The target was a bacterial NIPSNAP domain-containing protein, possibly one domain of it: MRQPAPFFLVRAAPRDAVREEFLRWVRTVHLRDVRRIPGIAAIRWGVTPGGTMLALYQFEDAETVRSALESPQAAYARGTWERWIPHLEEFQVELFAAVEVSPAELSSN

The starting binder was an antibody Fv: VH: QVQLVQSGAEVKKPGASVKVSCKASGYTFTERIMHWVRQAPGQGLEWMGYIYPKDGVTKYNEKFKGKATMTSDTSASTAYMELSSLRSDDTAVYYCARYGGHKISLAYWGQGTTVTVSS VL: DIVMTQSPSTLSASVGDRVTITCKASQSVIFLLAWYQQKPGKAPKLLISDFFILQSGVPSRFSGSGSGTEFTLTISSLQPDDFATYFCQQSLNTPYTFGQGTKLEIK

The two are predicted to dock like this:
Amino acid sequence: MRQPAPFFLVRAAPRDAVREEFLRWVRTVHLRDVRRIPGIAAIRWGVTPGGTMLALYQFEDAETVRSALESPQAAYARGTWERWIPHLEEFQVELFAAVEVSPAELSSN
Amino acid sequence: QVQLVQSGAEVKKPGASVKVSCKASGYTFTERIMHWVRQAPGQGLEWMGYIYPKDGVTKYNEKFKGKATMTSDTSASTAYMELSSLRSDDTAVYYCARYGGHKISLAYWGQGTTVTVSS
Amino acid sequence: DIVMTQSPSTLSASVGDRVTITCKASQSVIFLLAWYQQKPGKAPKLLISDFFILQSGVPSRFSGSGSGTEFTLTISSLQPDDFATYFCQQSLNTPYTFGQGTKLEIK
Repeated sequence: MRQPAPFFLVRAAPRDAVREEFLRWVRTVHLRDVRRIPGIAAIRWGVTPGGTMLALYQFEDAETVRSALESPQAAYARGTWERWIPHLEEFQVELFAAVEVSPAELSSN
Repeated sequence: QVQLVQSGAEVKKPGASVKVSCKASGYTFTERIMHWVRQAPGQGLEWMGYIYPKDGVTKYNEKFKGKATMTSDTSASTAYMELSSLRSDDTAVYYCARYGGHKISLAYWGQGTTVTVSS
Repeated sequence: DIVMTQSPSTLSASVGDRVTITCKASQSVIFLLAWYQQKPGKAPKLLISDFFILQSGVPSRFSGSGSGTEFTLTISSLQPDDFATYFCQQSLNTPYTFGQGTKLEIK
């Protein structure tokens, strides 16, 4: 039986002075680089009202997580963050095991 | 090739200051963050902080705030770390180091600068 | 701060032995962990970068494994050149902390 695949959550809060440039880089460079990573099934992302970037990178399955993250494409994508890190007020990266709640579970008591 | 060449050993008395330099070559100095790491005699490695030479932004390990000041001179491709109000427990080897390629790990290290603080 | 705890602190071994050194993080660092080798009087040398990528020029007898909070450096057949101190370092969040080190000594 197949378990829900893990996902990667990235949270980045730039300082005000670089916010527009940072979000433009996310949209036009970073997410394009993430799309090249083998084993990434979907990308969802947005910006909070306070200007914090949140991105969810869905893996195809649990077995592909390590190979995806070890890929040259992933290494490249990670490396391009170096110039931005000094300008982030918050930067958090977490790997989650996905848990799905079925329609039946949502309807129970 | 990437080289990080540090200034020579220093012997200081308590209360003095010292400024360690790290001259970079083989890459565009402003494109890469420079990290500083210390190692007390017989002890492990401690990450002290970094400077981004492009705009001078720094990040310090809280342990070293007020003790260390990191600066850079982009025209000389040189990073500096100054230690103030030296105490005997500031005796250590101080390294500059840089990430390699598209890795988030310190692939390039200076040779180290020994700072000895003795009365 | 993410605390990195290595074990053992000292390891005695003979040439040809398989050795393992472990590194435990106080919170998940996912795969953002590097291993360094240091010999007396020398700067640390990167062995294994994030996600267990072996650094160019490092012998294939070195390997890394683990995830989340527990990581292992393995030397499959110890050679004379491998007697040194080994450090792990996390690169997830500042301060980018190192483990306290493991000294690998000749038995």

The site spanned a helical face of the target from R66 to I85, a loop carrying P86 and H87, and strand residues including F8 and V93. VH covered mainly the stretch from E82 to H87, while VL lay over the strands and R66, L69, E70 and R78. Binder residues are marked VH or VL, unmarked residues belong to the target, and numbering is sequential along each chain.

None of these binders was made or assayed, so every structure and every effect on binding is a prediction. Each candidate was built from, and compared with, the incumbent, the best design up to that point.

## Candidate 1: VH 55

Changing D to N at VH position 55 was predicted to be severely damaging. The aspartate, in CDR-H2, had formed a hydrogen bond with H87, and the variant could not be placed reliably on the target. Asparagine has nearly the same shape but no charge, which suggested that the carboxylate mattered.

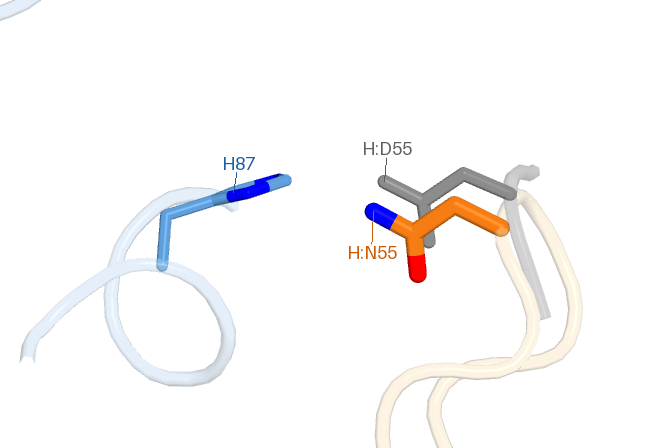
D (gray) to N (orange) at VH position 55, with target H87 in blue. In every panel, a dashed line is a polar contact in that particular model; the text goes by what most predictions agree on, which may be fewer bonds.

## Candidate 2: VH 102

H to W at VH position 102 was predicted to be damaging. This CDR-H3 histidine had rested against Y76. The larger indole may have been hard to accommodate, but there was no dependable model of the complex to show it.

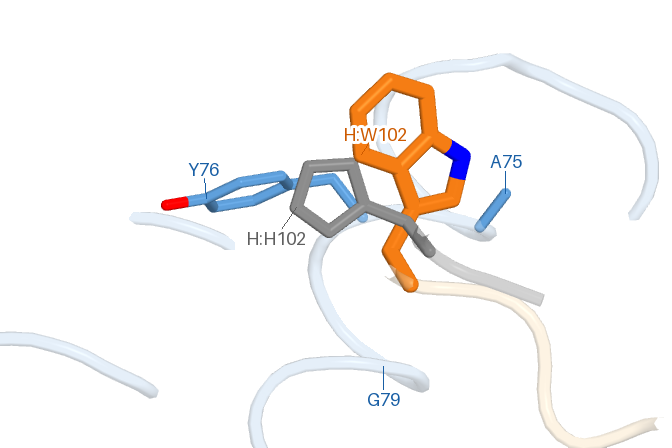
H to W at VH position 102, near target A75, Y76 and G79.

## Candidate 3: VH 52 and 55, VL 50

Together, Y to E at VH position 52, D to S at VH position 55 and D to F at VL position 50 were predicted to be highly damaging. VH Y52 had lain against R83 and P86, VH D55 had bonded to H87, and VL D50 had formed a salt bridge with R78. The new binding geometry was uncertain, and losing any of these could have contributed.

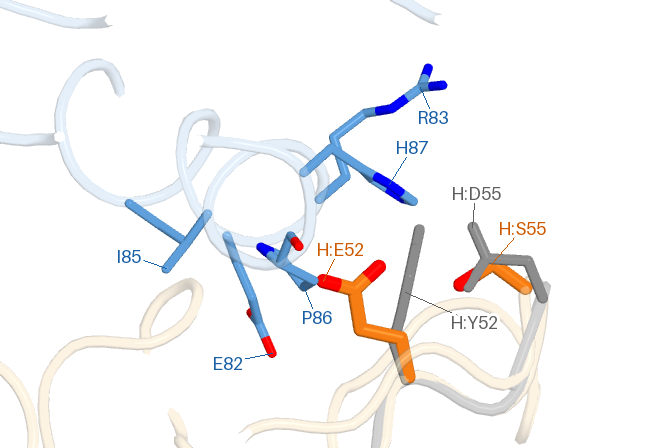
Y to E at VH position 52 and D to S at VH position 55, overlaid on the incumbent's pose near target R83, P86 and H87.

## Candidate 4: VH 33, VL 30 and 31

This candidate combined I to Y at VH position 33, I to G at VL position 30 and F to L at VL position 31, and was predicted to be severely damaging. VH I33 had contacted E82 and P86, VL I30 had covered F8, V93 and E94, and VL F31 had met L69. No trustworthy arrangement emerged, so crowding in VH and lost packing in VL were only possibilities. The starting design remained the incumbent.

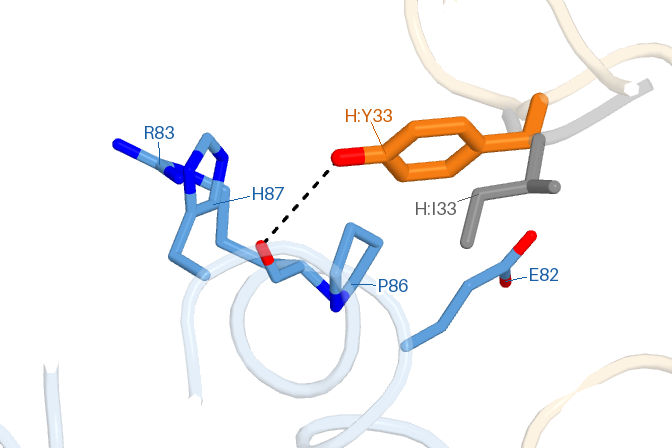
I to Y at VH position 33, beside target E82, R83, P86 and H87.

## Candidate 5: VH 99, VL 30 and 31

Y to F at VH position 99, with I to F at VL position 30 and F to I at VL position 31, was predicted to be strongly advantageous. VH F99 kept the contact with E82 without the hydroxyl. In CDR-L1, VL F30 retained F8 and V93 and exchanged E94 for L95, while VL I31 kept L69 and added R78. Elsewhere, VH I33 and VH Y50 reached I85, VL L92 reached F91, and VL F51 lost R78.

Moving the aromatic ring one place along the loop plausibly suited the nonpolar strand surface, although no single change could be credited. This candidate became the incumbent.

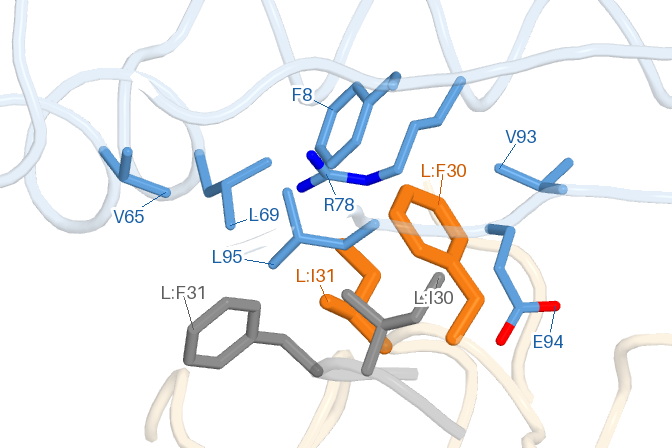
I to F at VL position 30 and F to I at VL position 31, with target F8, L69, R78, V93 and L95.

## Candidate 6: VL 51

Trimming F to A at VL position 51 was predicted to be advantageous. In the incumbent this CDR-L2 phenylalanine no longer held a consistent contact with the target, and alanine made none either. Its neighbor VL D50, however, now packed against R78. Removing an idle ring may have let that charged pair settle together. The change was carried forward.

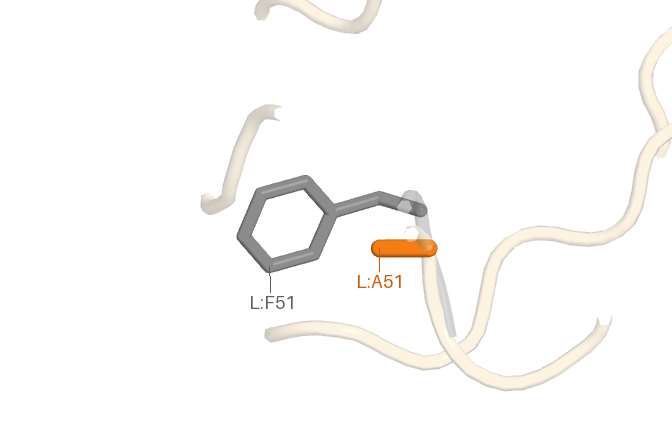
F to A at VL position 51, with no target residue near enough to draw.

## Candidate 7: VH 101 and 104

The pairing of G to D at VH position 101 with I to L at VH position 104 was predicted to be advantageous. Neither residue at VH position 101 engaged the target consistently. Leucine kept isoleucine's contact with E82 and added I85, and VH H102 gained A75. Leucine branches farther from the backbone, which may have helped it reach I85, but the aspartate could also have shaped CDR-H3. Both changes passed into the new incumbent.

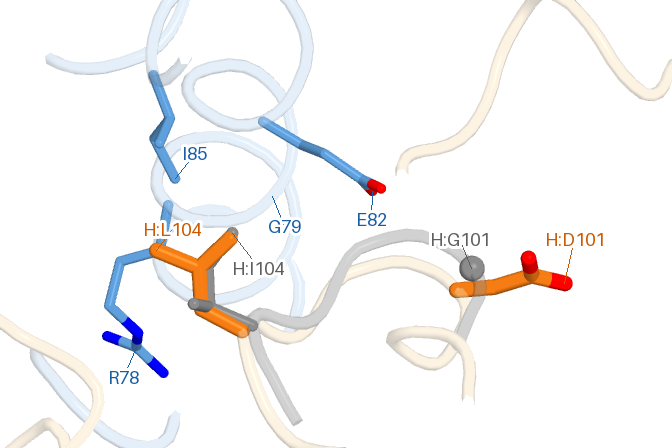
G to D at VH position 101 and I to L at VH position 104, with target R78, G79, E82 and I85.

## Candidate 8: VH 32, VL 30 and 50

R to S at VH position 32, F to H at VL position 30 and D to Y at VL position 50 were jointly predicted to be severely damaging. VH S32 only grazed E82, where arginine had formed a salt bridge. VL Y50 lay against A75 and R78 but could not replace the aspartate's ion pair, and VL H30 lost L95. Lost charge pairing was a likely cost, though it could not be separated from the altered packing.

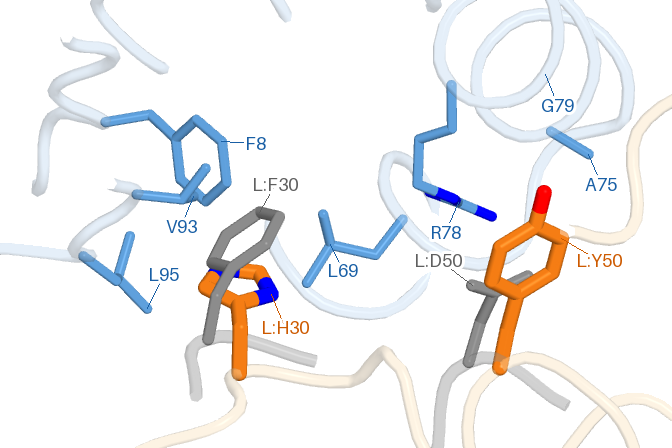
F to H at VL position 30 and D to Y at VL position 50, with target F8, A75, R78 and L95.

## Candidate 9: VH 50 and 104, VL 52

A set comprising Y to I at VH position 50, L to Y at VH position 104 and F to Y at VL position 52 was predicted to be highly damaging. VH I50 still met I85 and P86. VH Y104 kept I85 but left E82 for R78, forming a hydrogen bond to its backbone, and VL Y52 lost L69. VH K59 gained a hydrogen bond to the backbone of L88, while VH Y52 lost P86. The new polar contacts apparently did not make up for the disturbed packing.

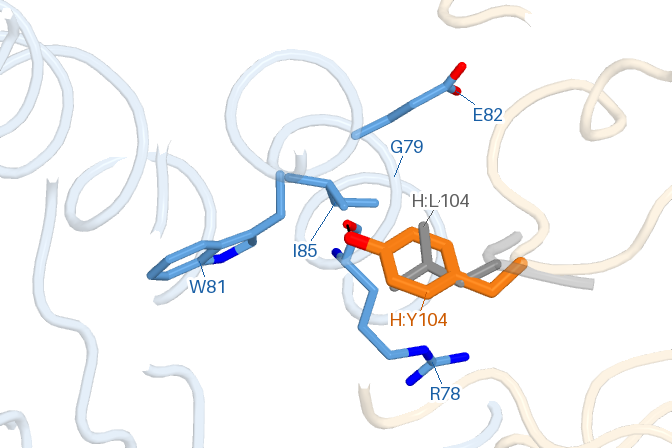
L to Y at VH position 104, among target R78, W81, E82 and I85.

## Candidate 10: VH 102 and 104, VL 96

Changing H to F at VH position 102, L to V at VH position 104 and Y to R at VL position 96 was predicted to be severely damaging. VH H102 had touched A75 and Y76, VH L104 had met E82 and I85, and VL Y96 had just brushed I85. A shorter side chain and a new charge near nonpolar I85 could both have hurt, but the modelled complex was too uncertain to tell.

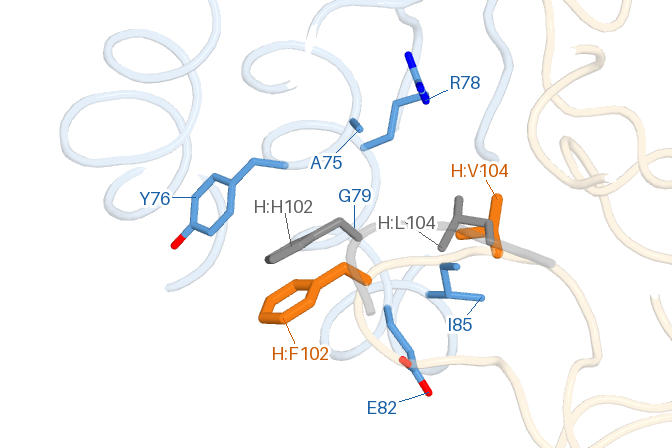
H to F at VH position 102 and L to V at VH position 104, with target A75, Y76, E82 and I85.

## Candidate 11: VH 55, VL 30 and 52

D to N at VH position 55, accompanied by F to I at VL position 30 and F to D at VL position 52, was predicted to be highly damaging. No reliable placement was found. The VH change had already fared badly alone. The VL changes also removed rings that had met L69, and put an acid where VL F52 had touched the acidic E70.

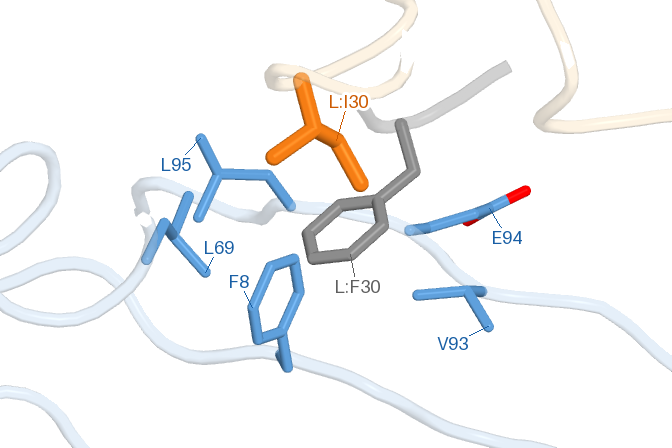
F to I at VL position 30, facing target F8, L69, V93 and L95.

## Candidate 12: VH 52

Y to F at VH position 52 was predicted to be tolerated, with essentially no change in standing. Either ring lay against R83 and P86, so the hydroxyl appeared dispensable. The incumbent kept its tyrosine.

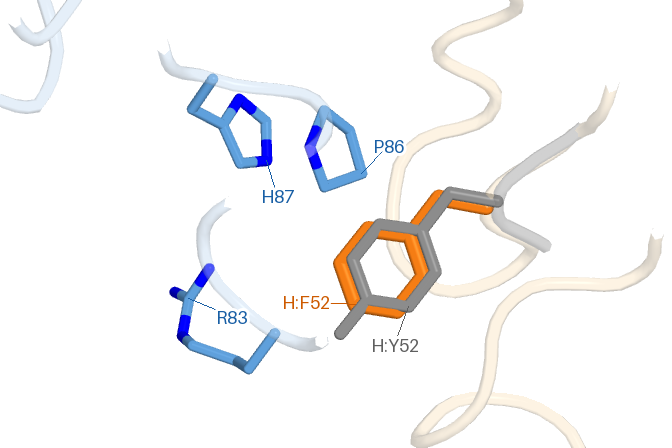
Y to F at VH position 52, beside target R83, P86 and H87.

## Candidate 13: VL 28 and 50

In combination, S to D at VL position 28 and D to Q at VL position 50 were predicted to be damaging. VL D28 lost the serine's contact with E94, perhaps through repulsion between acids. VL Q50 stayed against R78, but a hydrogen bond replaced the salt bridge. The backbone hydrogen bond between VH I33 and E82 also disappeared. Either change could have been responsible.

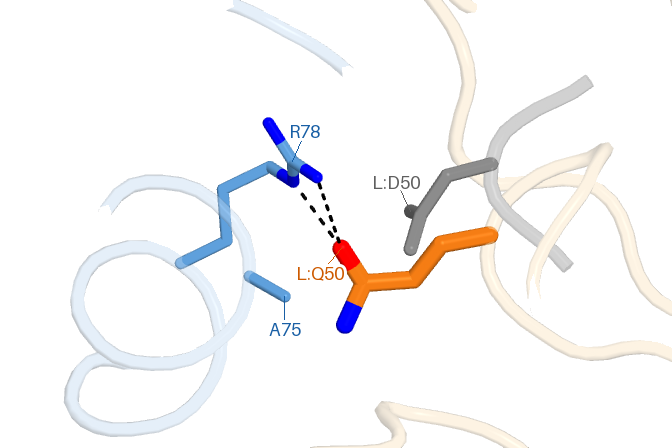
D to Q at VL position 50, near target A75 and R78.

## Candidate 14: VH 102

On its own, H to F at VH position 102 was predicted to be tolerated, about level with the incumbent, and was not adopted. Phenylalanine kept Y76 and lost A75. A single ring thus seemed to suit this position better than tryptophan had, and the damage in candidate 10 probably involved its other changes.

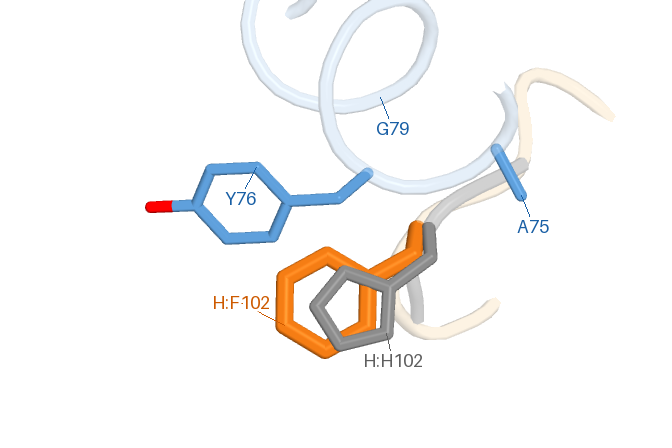
H to F at VH position 102, with target A75, Y76 and G79.

## Candidate 15: VL 93

The change from N to I at VL position 93 was predicted to be tolerated, leaving the incumbent in place. The CDR-L3 asparagine had formed a hydrogen bond to the backbone of F91, a residue that isoleucine only skimmed. That bond apparently contributed little, perhaps because water could replace it.

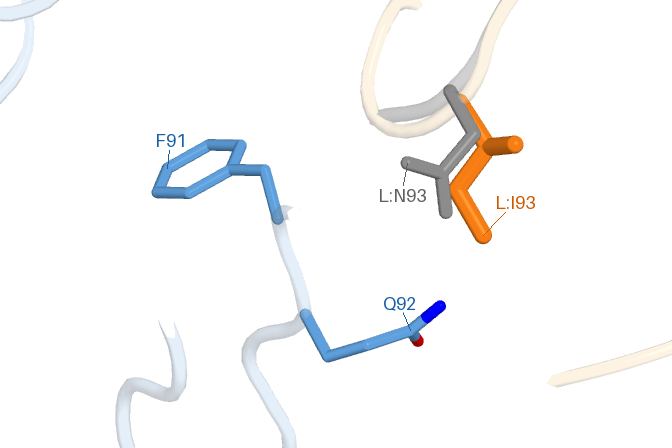
N to I at VL position 93, next to target F91 and Q92.

## Candidate 16: VH 33

I to E at VH position 33 was predicted to be severely damaging. This CDR-H1 isoleucine had nestled against E82, I85 and P86, with a backbone hydrogen bond to E82. The variant gave no credible bound structure, but a carboxylate would probably be unwelcome between an acid and nonpolar side chains.

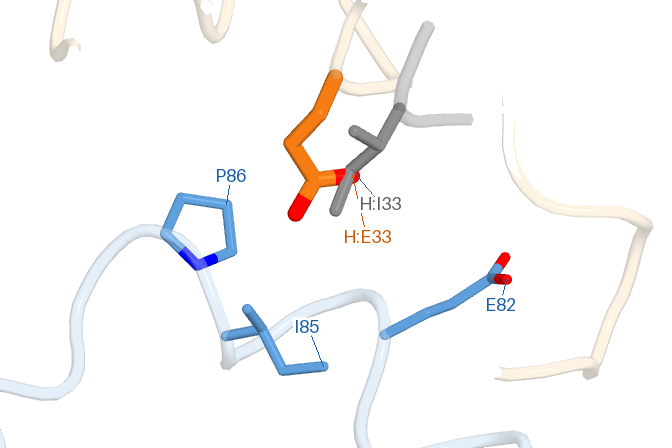
I to E at VH position 33, among target E82, I85 and P86.

## Candidate 17: VL 30

Changing F to L at VL position 30 was predicted to be damaging. Leucine held F8 and V93 but lost L69 and L95, and VL I53 parted from E70. Because this change came alone, it suggested that hydrophobicity was not enough and that the ring's breadth helped span helix and strands.

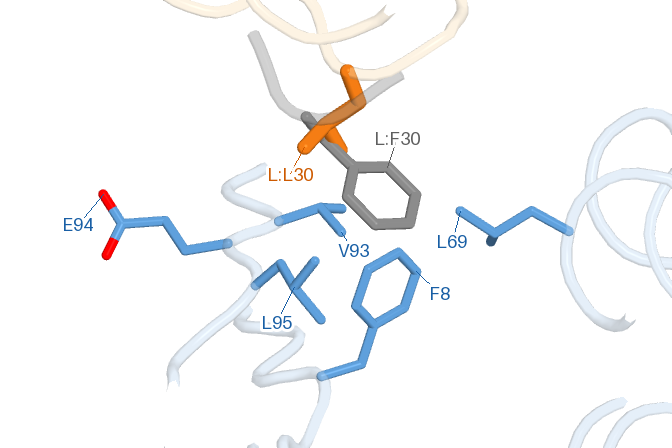
F to L at VL position 30, with target F8, L69, V93 and L95.

## Candidate 18: VH 99, VL 30 and 31

F to R at VH position 99, F to S at VL position 30 and I to T at VL position 31 were together predicted to be damaging. VH R99 made only glancing contact with E82, where the ring had packed, and formed no salt bridge. VL S30 retained just V93, and VL T31 lost isoleucine's firm contact with L69 and R78. A new hydrogen bond between VL S28 and E94 seemingly could not offset the lost packing.

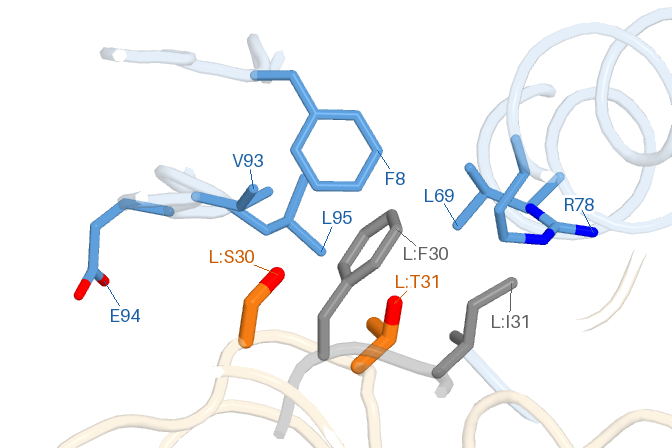
F to S at VL position 30 and I to T at VL position 31, with target F8, L69, R78, V93 and E94.

## What the predictions favored

The best design overall was candidate 7: VH: QVQLVQSGAEVKKPGASVKVSCKASGYTFTERIMHWVRQAPGQGLEWMGYIYPKDGVTKYNEKFKGKATMTSDTSASTAYMELSSLRSDDTAVYYCARFGDHKLSLAYWGQGTTVTVSS VL: DIVMTQSPSTLSASVGDRVTITCKASQSVFILLAWYQQKPGKAPKLLISDAFILQSGVPSRFSGSGSGTEFTLTISSLQPDDFATYFCQQSLNTPYTFGQGTKLEIK

It carried F99, D101 and L104 in VH and F30, I31 and A51 in VL, a combination predicted to be strongly advantageous over the start.

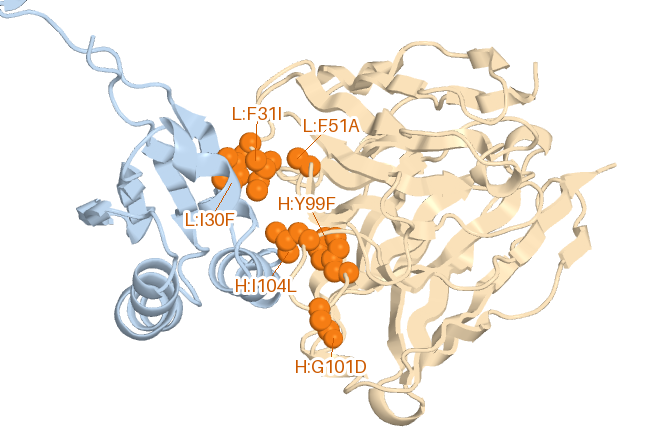
The final complex, with the target pale blue, the binder pale orange and side chains that differ from the start as orange spheres.

The predictions favored a binder that combined nonpolar packing with well-placed charges. Aspartate at VH position 55, facing H87, had the clearest support among the charged residues. VL D50 opposite R78 and VH R32 opposite E82 also appeared worth keeping, although they were changed only alongside other positions.

Over F8, L69, V93 and L95, the preference was for phenylalanine at VL position 30, accompanied in the best design by nonpolar VL I31 and VL F52. Alanine did better than an unengaged ring at VL position 51. Around E82, I85 and P86, the favored surface was hydrophobic, formed by VH I33, Y50, F99 and L104. Tyrosine or phenylalanine served at VH position 52, histidine or phenylalanine at VH position 102, and asparagine or isoleucine at VL position 93.

The predictions argued against an acid at VH position 33, tryptophan at VH position 102, smaller side chains at VL position 30, neutralizing the partners of H87, R78 and E82, and giving up close packing in exchange for new hydrogen bonds.